# Reshaping a nanobody against adenosylmethionine decarboxylase

Our target was adenosylmethionine decarboxylase, or possibly one domain of it: MFGPHLILDLYGCRKDKLRDKSYIKEFLEYLPNELGLTKISEAVVNYYKTPTPGISGFILISESHITVHTFIEEGYAAIDIFSCKEFDADLATKIISETFEPKKLERKLLNRGVHYPMSLRKAIQRNLRERVTYVVK

Our starting binder was a nanobody of 118 residues: EVQLVESGGGLVQPGGSLRLSCAASDYTVSIFSAGWYRQAPGKGREFVAAINYKGNTNYADSVKGRFTISRDNSKNTVYLQMNSLRAEDTAVYYCAATFEERLGRRYWGQGTQVTVSS

In silico complex, binder last:
């Protein structure tokens, strides 16, 4: 398996938090450390006005990302965390809930790339593991 | 209101050492994760070191091997041991932390001055 993908839909969030560009940028900058994930970029955060006012942002972490999209007038936020590294999804959910204070939260946790590395990389890694295991045993 | 209080700054010669401390003022909260940041005059704030709730540490390249972040949960305190100090380490050092009881909020200290003079 390649890694977990946590998908959160937040309804009835505090609108002052959904419109605050600096607040969302700070959230993206610090969440990787809280979860033991390694950021590889600065957070990118942009305000947009059409079709409805909101903020969109992301940060790159090793081999994946964290994204946030807010819809200020609707009180809605869409957040996802995709990582090749395991992370505490319950902790992530708790931090995100305390950050945006939704009245309702919906969650999905997907296992991405279930057959990874079934391609050429899988064959190479299997051969290397078999050699290492044979030697060590 | 919960406050983070930094201490241990001061004037030191190049090659010297200092130990910074950052303590929460309120015993009803427990440090979940913490970090040290610094800001030299006329420059933006830059990351120095962080420690998460599992004790995993992370350092800026400019300080690796010279600085060590640590924590003492019984004292609700985070430390930055700074060795082999250089003139470029001169800055105001800020502690930042998240508490277990308030995971959605970051707290910042007022800063402590570190001056490395040749």
């Amino acid at each position: 398996m390649f890694g977990p993908h946590l998908i959160l839909d937040l309804y009835g969030c505090r609108k002052d938090k959904l419109r605050d560009k600096s607040y969302i940028k700070e959230f993206l900058e610090y969440l990787p450390n809280e979860l033991g994930l390694t950021k590889i970029s600065e957070a990118v955060v942009n305000y947009y006005k059409t079709p409805t006012p909101g903020i969109s942002g992301f940060i790159l972490i090793s081999e994946s990302h964290i994204t946030v999209h807010t819809f200020i007038e609707e009180g809605y936020a869409a957040i996802d965390i995709f990582s090749c590294k395991e992370f505490d999804a319950d902790l992530a959910t708790k931090i995100i809930s305390e950050t945006f204070e939704p009245k309702k939260l919906e969650r999905k946790l997907l296992n991405r790339g279930v057959h990874y590395p079934m391609s050429l990389r899988k064959a190479i890694q299997r051969n290397l593991r078999e050699r290492v295991t044979y030697v060590v045993k | 209101e919960v406050q983070l209080v930094e201490s241990g700054g001061g004037l030191v010669q190049p090659g010297g050492s200092l130990r910074l401390s950052c303590a929460a003022s309120d015993y009803t909260v427990s440090i979940f994760s913490a970090g040290w940041y610094r800001q030299a005059p006329g420059k933006g704030r830059e990351f120095v070191a962080a420690i998460n709730y599992k004790g995993n540490t992370n350092y800026a390249d400019s300080v690796k091997g010279r600085f060590t972040i640590s924590r003492d949960n019984s004292k609700n305190t985070v430390y930055l041991q700074m060795n082999s100090l250089r003139a470029e380490d001169t800055a105001v050092y800020y502690c930042a932390a998240t508490f277990e009881e308030r995971l959605g909020r970051r707290y910042w200290g007022q800063g402590t001055q570190v001056t490395v003079s040749s």

The site lay mainly on two helical stretches of the target, one carrying E26, Y30, N33 and E34, the other L91, K94, I95 and E98. Numbering runs sequentially along each chain and follows no antibody scheme.

All the structures and binding effects you will meet came from computation, with nothing measured. Each candidate carried two substitutions in the binder and was compared with the template, meaning the best design up to that point.

## CDR3 and the aromatic pair

We began with G to M at position 104 and R to Y at position 106. The predicted effect was strongly negative. Binder R106 had rested against target E26 and Y30 and formed a salt bridge with E34, while G104 only grazed the target. The candidate had no reliable pose. Tyrosine gave up the positive charge, and methionine may have crowded a close approach, but either could have been responsible.

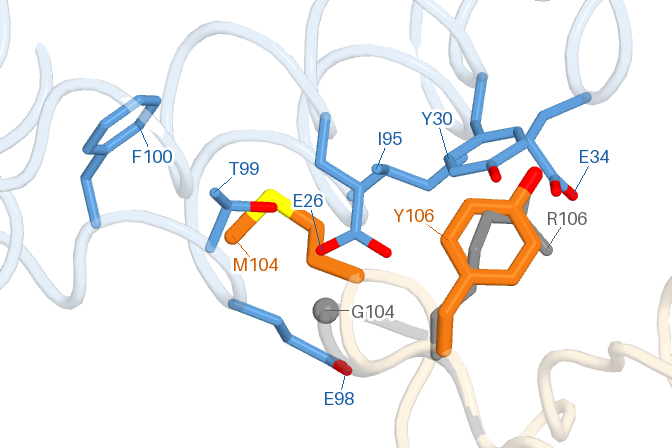
G to M at 104 and R to Y at 106, laid onto the template's pose near target E26, Y30, E34 and I95, with old side chains gray, new ones orange and target residues blue. These views use one predicted model apiece and draw its polar contacts as dashes; a bond that most other predictions lack is treated as absent in the text.

Next came F to N at position 32 and Y to R at position 53, with a large negative predicted effect. Both binder rings, one from CDR1 and one from CDR2, had leaned on target L91. Leucine offers only a hydrocarbon surface, so an amide and a charged group were plausibly poor partners. No convincing complex emerged.

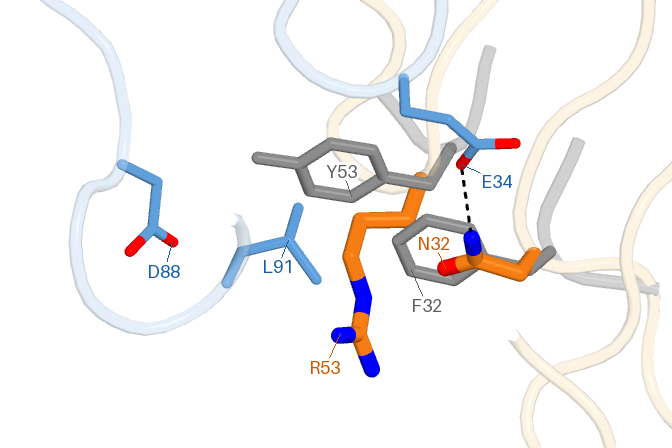
F to N at 32 and Y to R at 53, near target E34, D88 and L91.

For F to Y at position 32 with T to I at position 98, the predicted effect was sharply negative. Binder F32 had touched target L91, and binder T98 had just brushed target E34. Adding one hydroxyl and removing another looked modest, yet the pose became uncertain. Those contacts did not explain so large a loss.

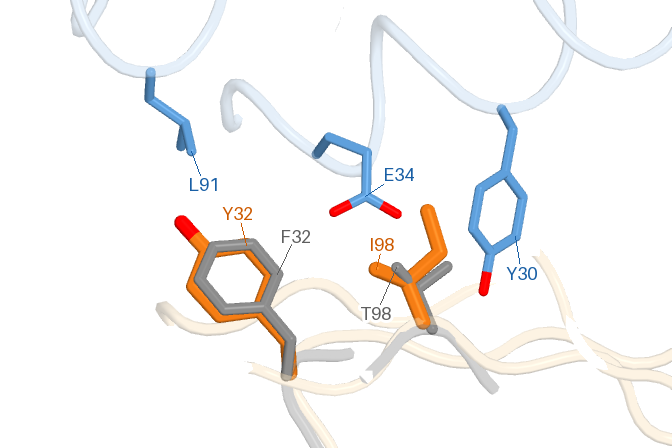
F to Y at 32 and T to I at 98, near target Y30, E34 and L91.

Another candidate combined F to Y at position 32 with L to F at position 103. Its predicted effect was heavily negative. Binder L103 had nestled against target K94 and I95, with its backbone hydrogen-bonded to E98. No dependable pose remained. A ring may have fitted that spot badly, although the tyrosine at 32, beside target L91, was equally suspect.

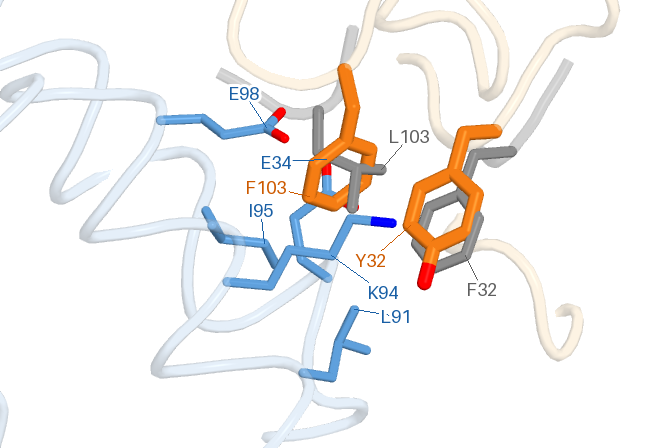
F to Y at 32 and L to F at 103, near target L91, K94, I95 and E98.

## Around target E34 and L91

We then had S to R at position 33 and T to Y at position 98, and the predicted effect was strongly negative. Binder S33 had hydrogen-bonded to target E34, which binder T98 lightly touched. Arginine can pair with glutamate, but it needs far more room than serine. With two enlarged side chains, this candidate could not be placed with confidence.

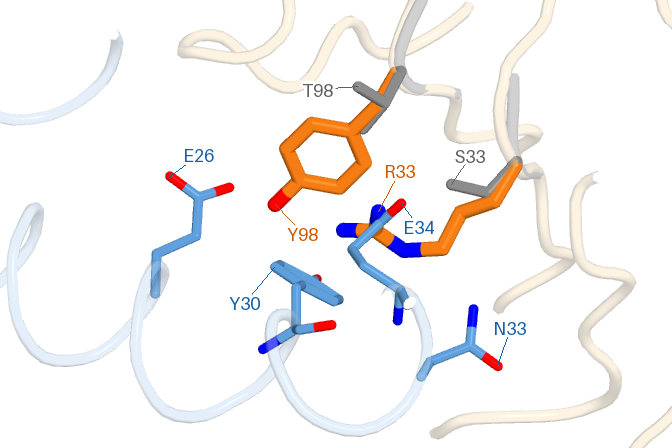
S to R at 33 and T to Y at 98, laid onto the template's pose near target Y30, N33 and E34.

S to R at position 33 together with T to S at position 98 had a large negative predicted effect too. Again no pose was trustworthy. Since position 98 had shrunk this time, suspicion fell on the arginine, which probably could not reproduce serine's short reach to target E34. It was never tested alone, however.

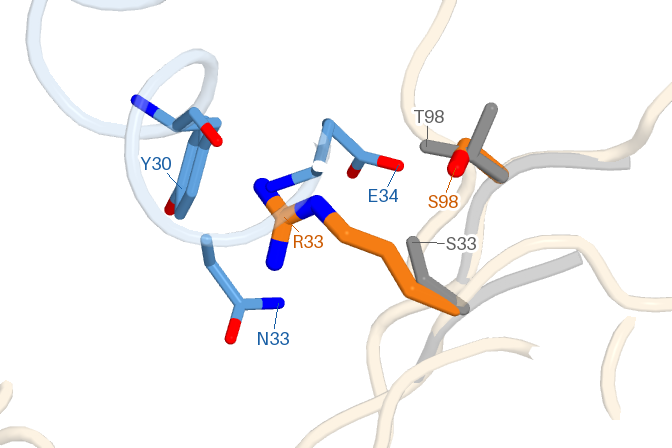
S to R at 33 and T to S at 98, laid onto the template's pose near target Y30, N33 and E34.

With F to W at position 32 and Y to I at position 53, the predicted effect was steeply negative. Both new side chains could offer nonpolar surface, yet no credible pose replaced the one with two rings on target L91. That suggested shape mattered here along with hydrophobicity.

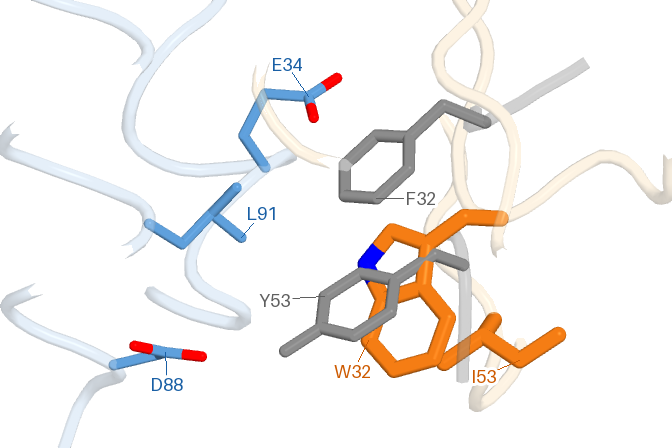
F to W at 32 and Y to I at 53, near target E34, D88 and L91.

## CDR2 and the tip of CDR3

The following candidate carried I to L at position 51 and R to H at position 102. The predicted effect was positive. Before and after, binder position 51 only skimmed target N33, and position 102 only skimmed target E98. The new contact was elsewhere, a hydrogen bond from the backbone of binder G104 to target Y23. CDR3 may have settled differently, though neither substitution could be credited alone. Both were carried into the new template.

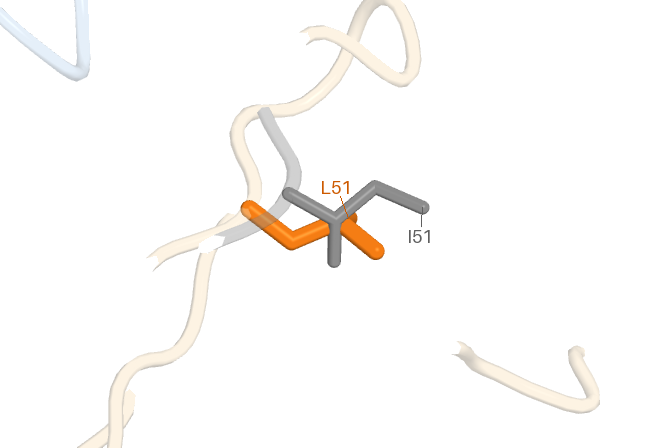
I to L at 51, with no target residue close enough to be drawn.

L to I at position 103 and G to M at position 104 gave a strongly negative predicted effect. In the template, binder L103 had contacted target K94, I95 and E98, and G104 had bonded to target Y23. The candidate lacked a reliable pose. Isoleucine branches close to the backbone and methionine restricts it more than glycine does, so either might have distorted the loop.

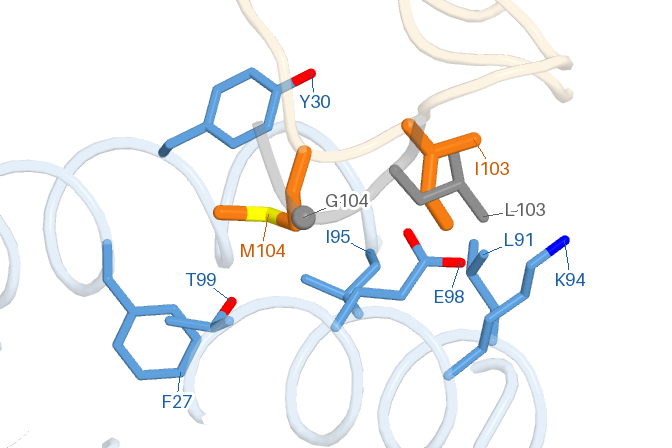
L to I at 103 and G to M at 104, near target Y30, K94, I95 and E98.

Then came N to A at position 56 and L to P at position 103, whose predicted effect was positive. Binder position 56 lost its faint touch on target G36. Proline kept leucine's packing on target K94 and I95 and added L91, though the backbone bond from 103 to E98 disappeared. Binder H102 now lay against target E98 and hydrogen-bonded to it. Meanwhile, binder G104 lost its bond to target Y23, and binder R106 left target E26.

Proline's compact ring may have held the loop in a useful shape, although the alanine could also have contributed. This candidate became the template.

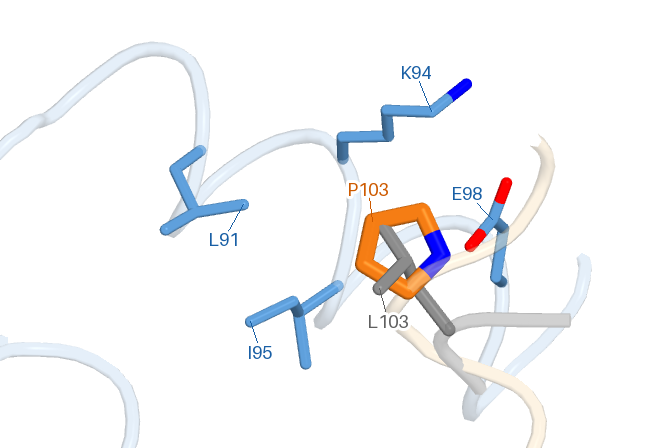
L to P at 103, near target L91, K94, I95 and E98.

## Beside target N33 and E34

For Y to K at position 53 with T to Q at position 98, the predicted effect was heavily negative. Binder Y53 had covered target L91, while binder T98 had scarcely met target E34. The new pose was too uncertain to read. A flexible, charged lysine was probably a poor stand-in for the ring, though glutamine's part remained unknown.

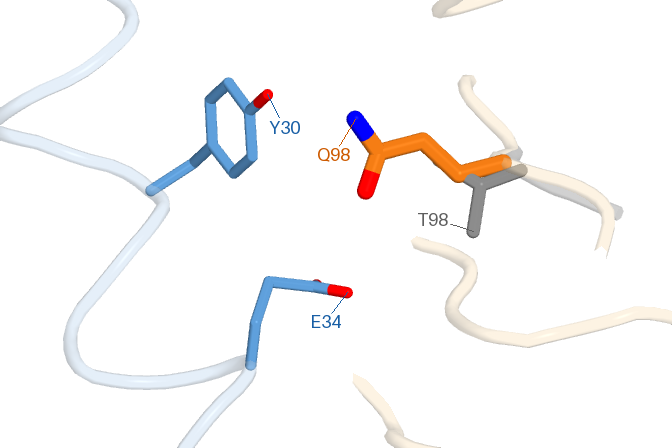
T to Q at 98, laid onto the template's pose near target Y30 and E34.

N to H at position 52 and T to Y at position 98 produced a large negative predicted effect. Binder N52 had hydrogen-bonded to the backbone of target N33 and pressed against N33 and E34. No firm pose was found. A backbone partner demands precise geometry, which histidine may have missed, and tyrosine also added bulk near target E34.

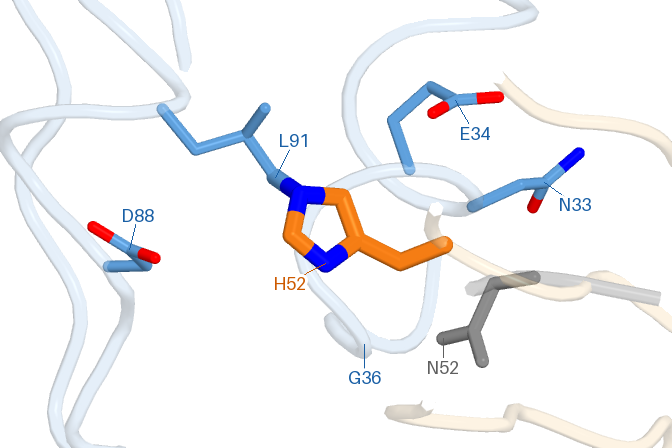
N to H at 52, near target N33, E34 and G36.

We next saw N to Y at position 58 and H to P at position 102. The predicted effect was strongly negative. Where binder N58 had grazed target N33, tyrosine lay on target L35 and G36, but proline lost histidine's hydrogen bond and packing with target E98. The whole binder shifted. Its F32 moved from target L91 to K94 and E98, and its Y37 picked up target Y30. Its P103 also left L91, and its N52 lost the bond to target N33. The new contacts apparently could not repay those losses.

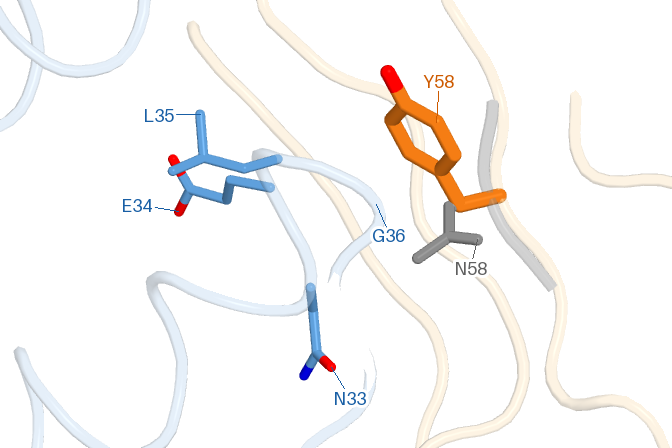
N to Y at 58, with the old binder laid onto the new pose, near target N33, L35 and G36.

S to K at position 30 with A to L at position 50 had a positive predicted effect. Binder position 30 made no lasting contact either way. Alanine 50 had only brushed target N33 in the template, whereas leucine packed against both N33 and Y30. Binder A56 also gained a backbone hydrogen bond to target N33, and binder N58 settled against that residue. Leucine plausibly filled a gap beside the tyrosine ring, though an indirect contribution from lysine was possible. Both substitutions joined the template.

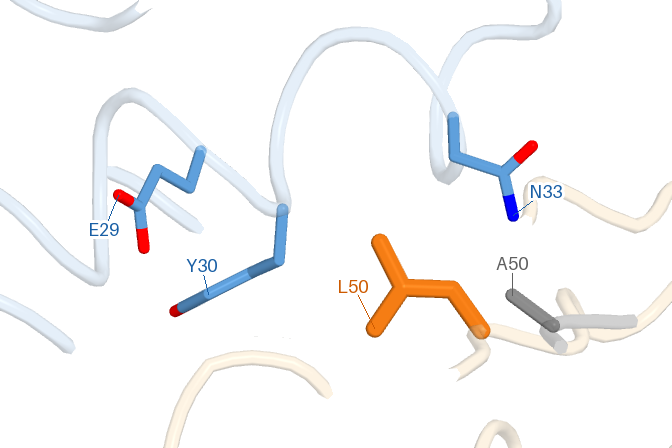
A to L at 50, near target E29, Y30 and N33.

## Across both helices

Another candidate paired N to L at position 52 with Y to G at position 53, and its predicted effect was sharply negative. Binder N52 had bonded to the backbone of target N33 and touched E34, and binder Y53 had rested on target L91. Neither replacement kept a steady contact, and the binder took a different pose. Losing the amide and the ring together probably removed a hold on each helix.

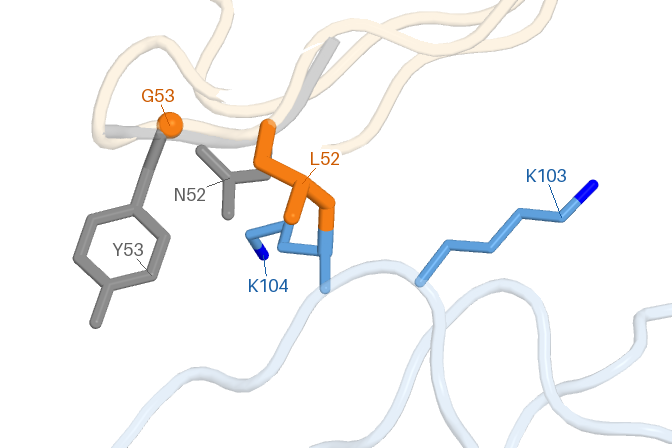
N to L at 52 and Y to G at 53, with the old binder laid onto the new pose, near target K103 and K104.

With H to Y at position 102 and P to I at position 103, the predicted effect was strongly negative. Binder H102 had engaged target E98, and binder P103 had sat against target L91, K94 and I95. No convincing pose survived. Tyrosine would place its donor farther out, and isoleucine lacked proline's backbone constraint, so either could have upset the fit.

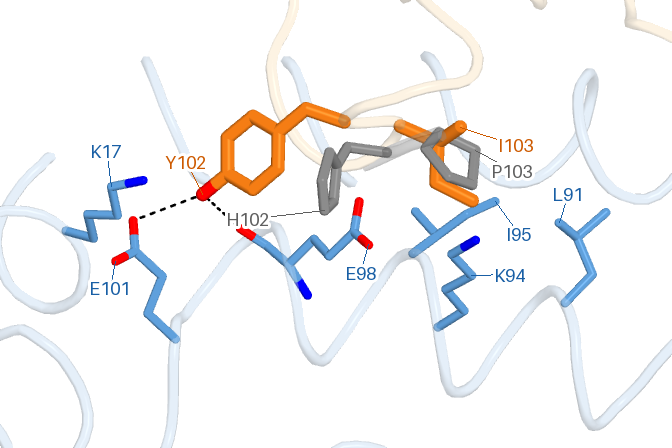
H to Y at 102 and P to I at 103, near target L91, K94, I95 and E98.

L to Y at position 50 and P to W at position 103 brought a large negative predicted effect. Binder L50 had fitted against target Y30 and N33, and binder P103 against target L91, K94 and I95. The candidate could not be positioned reliably. One or both aromatic rings may have been too bulky for these patches.

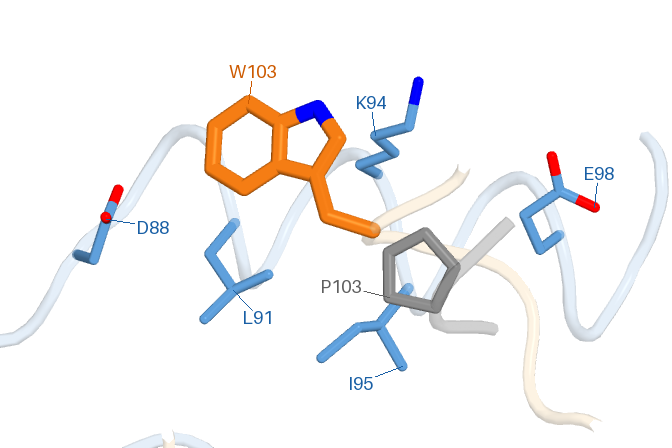
P to W at 103, near target L91, K94, I95 and E98.

## What this target wants

The best design carried K30, L50, L51, A56, H102 and P103. Its modelled interface was confident, and its predicted binding was far better than that of the starting nanobody.

Its sequence was: EVQLVESGGGLVQPGGSLRLSCAASDYTVKIFSAGWYRQAPGKGREFVALLNYKGATNYADSVKGRFTISRDNSKNTVYLQMNSLRAEDTAVYYCAATFEEHPGRRYWGQGTQVTVSS

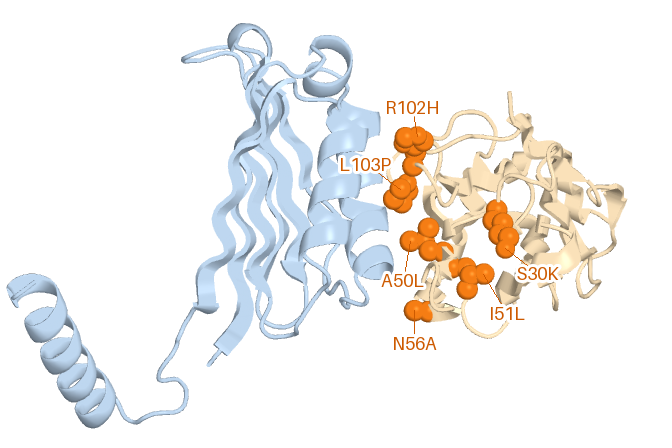
The whole final complex, with the target pale blue, the binder pale orange and side chains that differ from the start shown as orange spheres.

On the helix bearing target L91, the predictions favored well-shaped nonpolar contacts: binder F32 and Y53 on L91, and a compact P103 across L91, K94 and I95. Target E98 took hydrogen bonds from binder H102 and the backbone of G104.

On the other helix, they favored small polar side chains, with binder S33 bonding to target E34 and binder N52 to the backbone of target N33. A medium-sized hydrophobic residue, binder L50, covered target Y30 and N33, supported by A56 and N58 at N33 and by R106 at Y30. The framework helped too: binder R45 formed a salt bridge with target E26, binder W108 packed on E26, and binder F47 on target K39.

The predictions argued against replacing the aromatic pair or N52, putting arginine at 33 or methionine at 104, and introducing large rings at 50, 102 or 103. Every candidate that altered binder T98 also fared poorly, despite its slight contact. Because substitutions always came in pairs, these remain inferences about individual positions. Overall, the predictions favored keeping the existing anchors and adding modest packing beside them.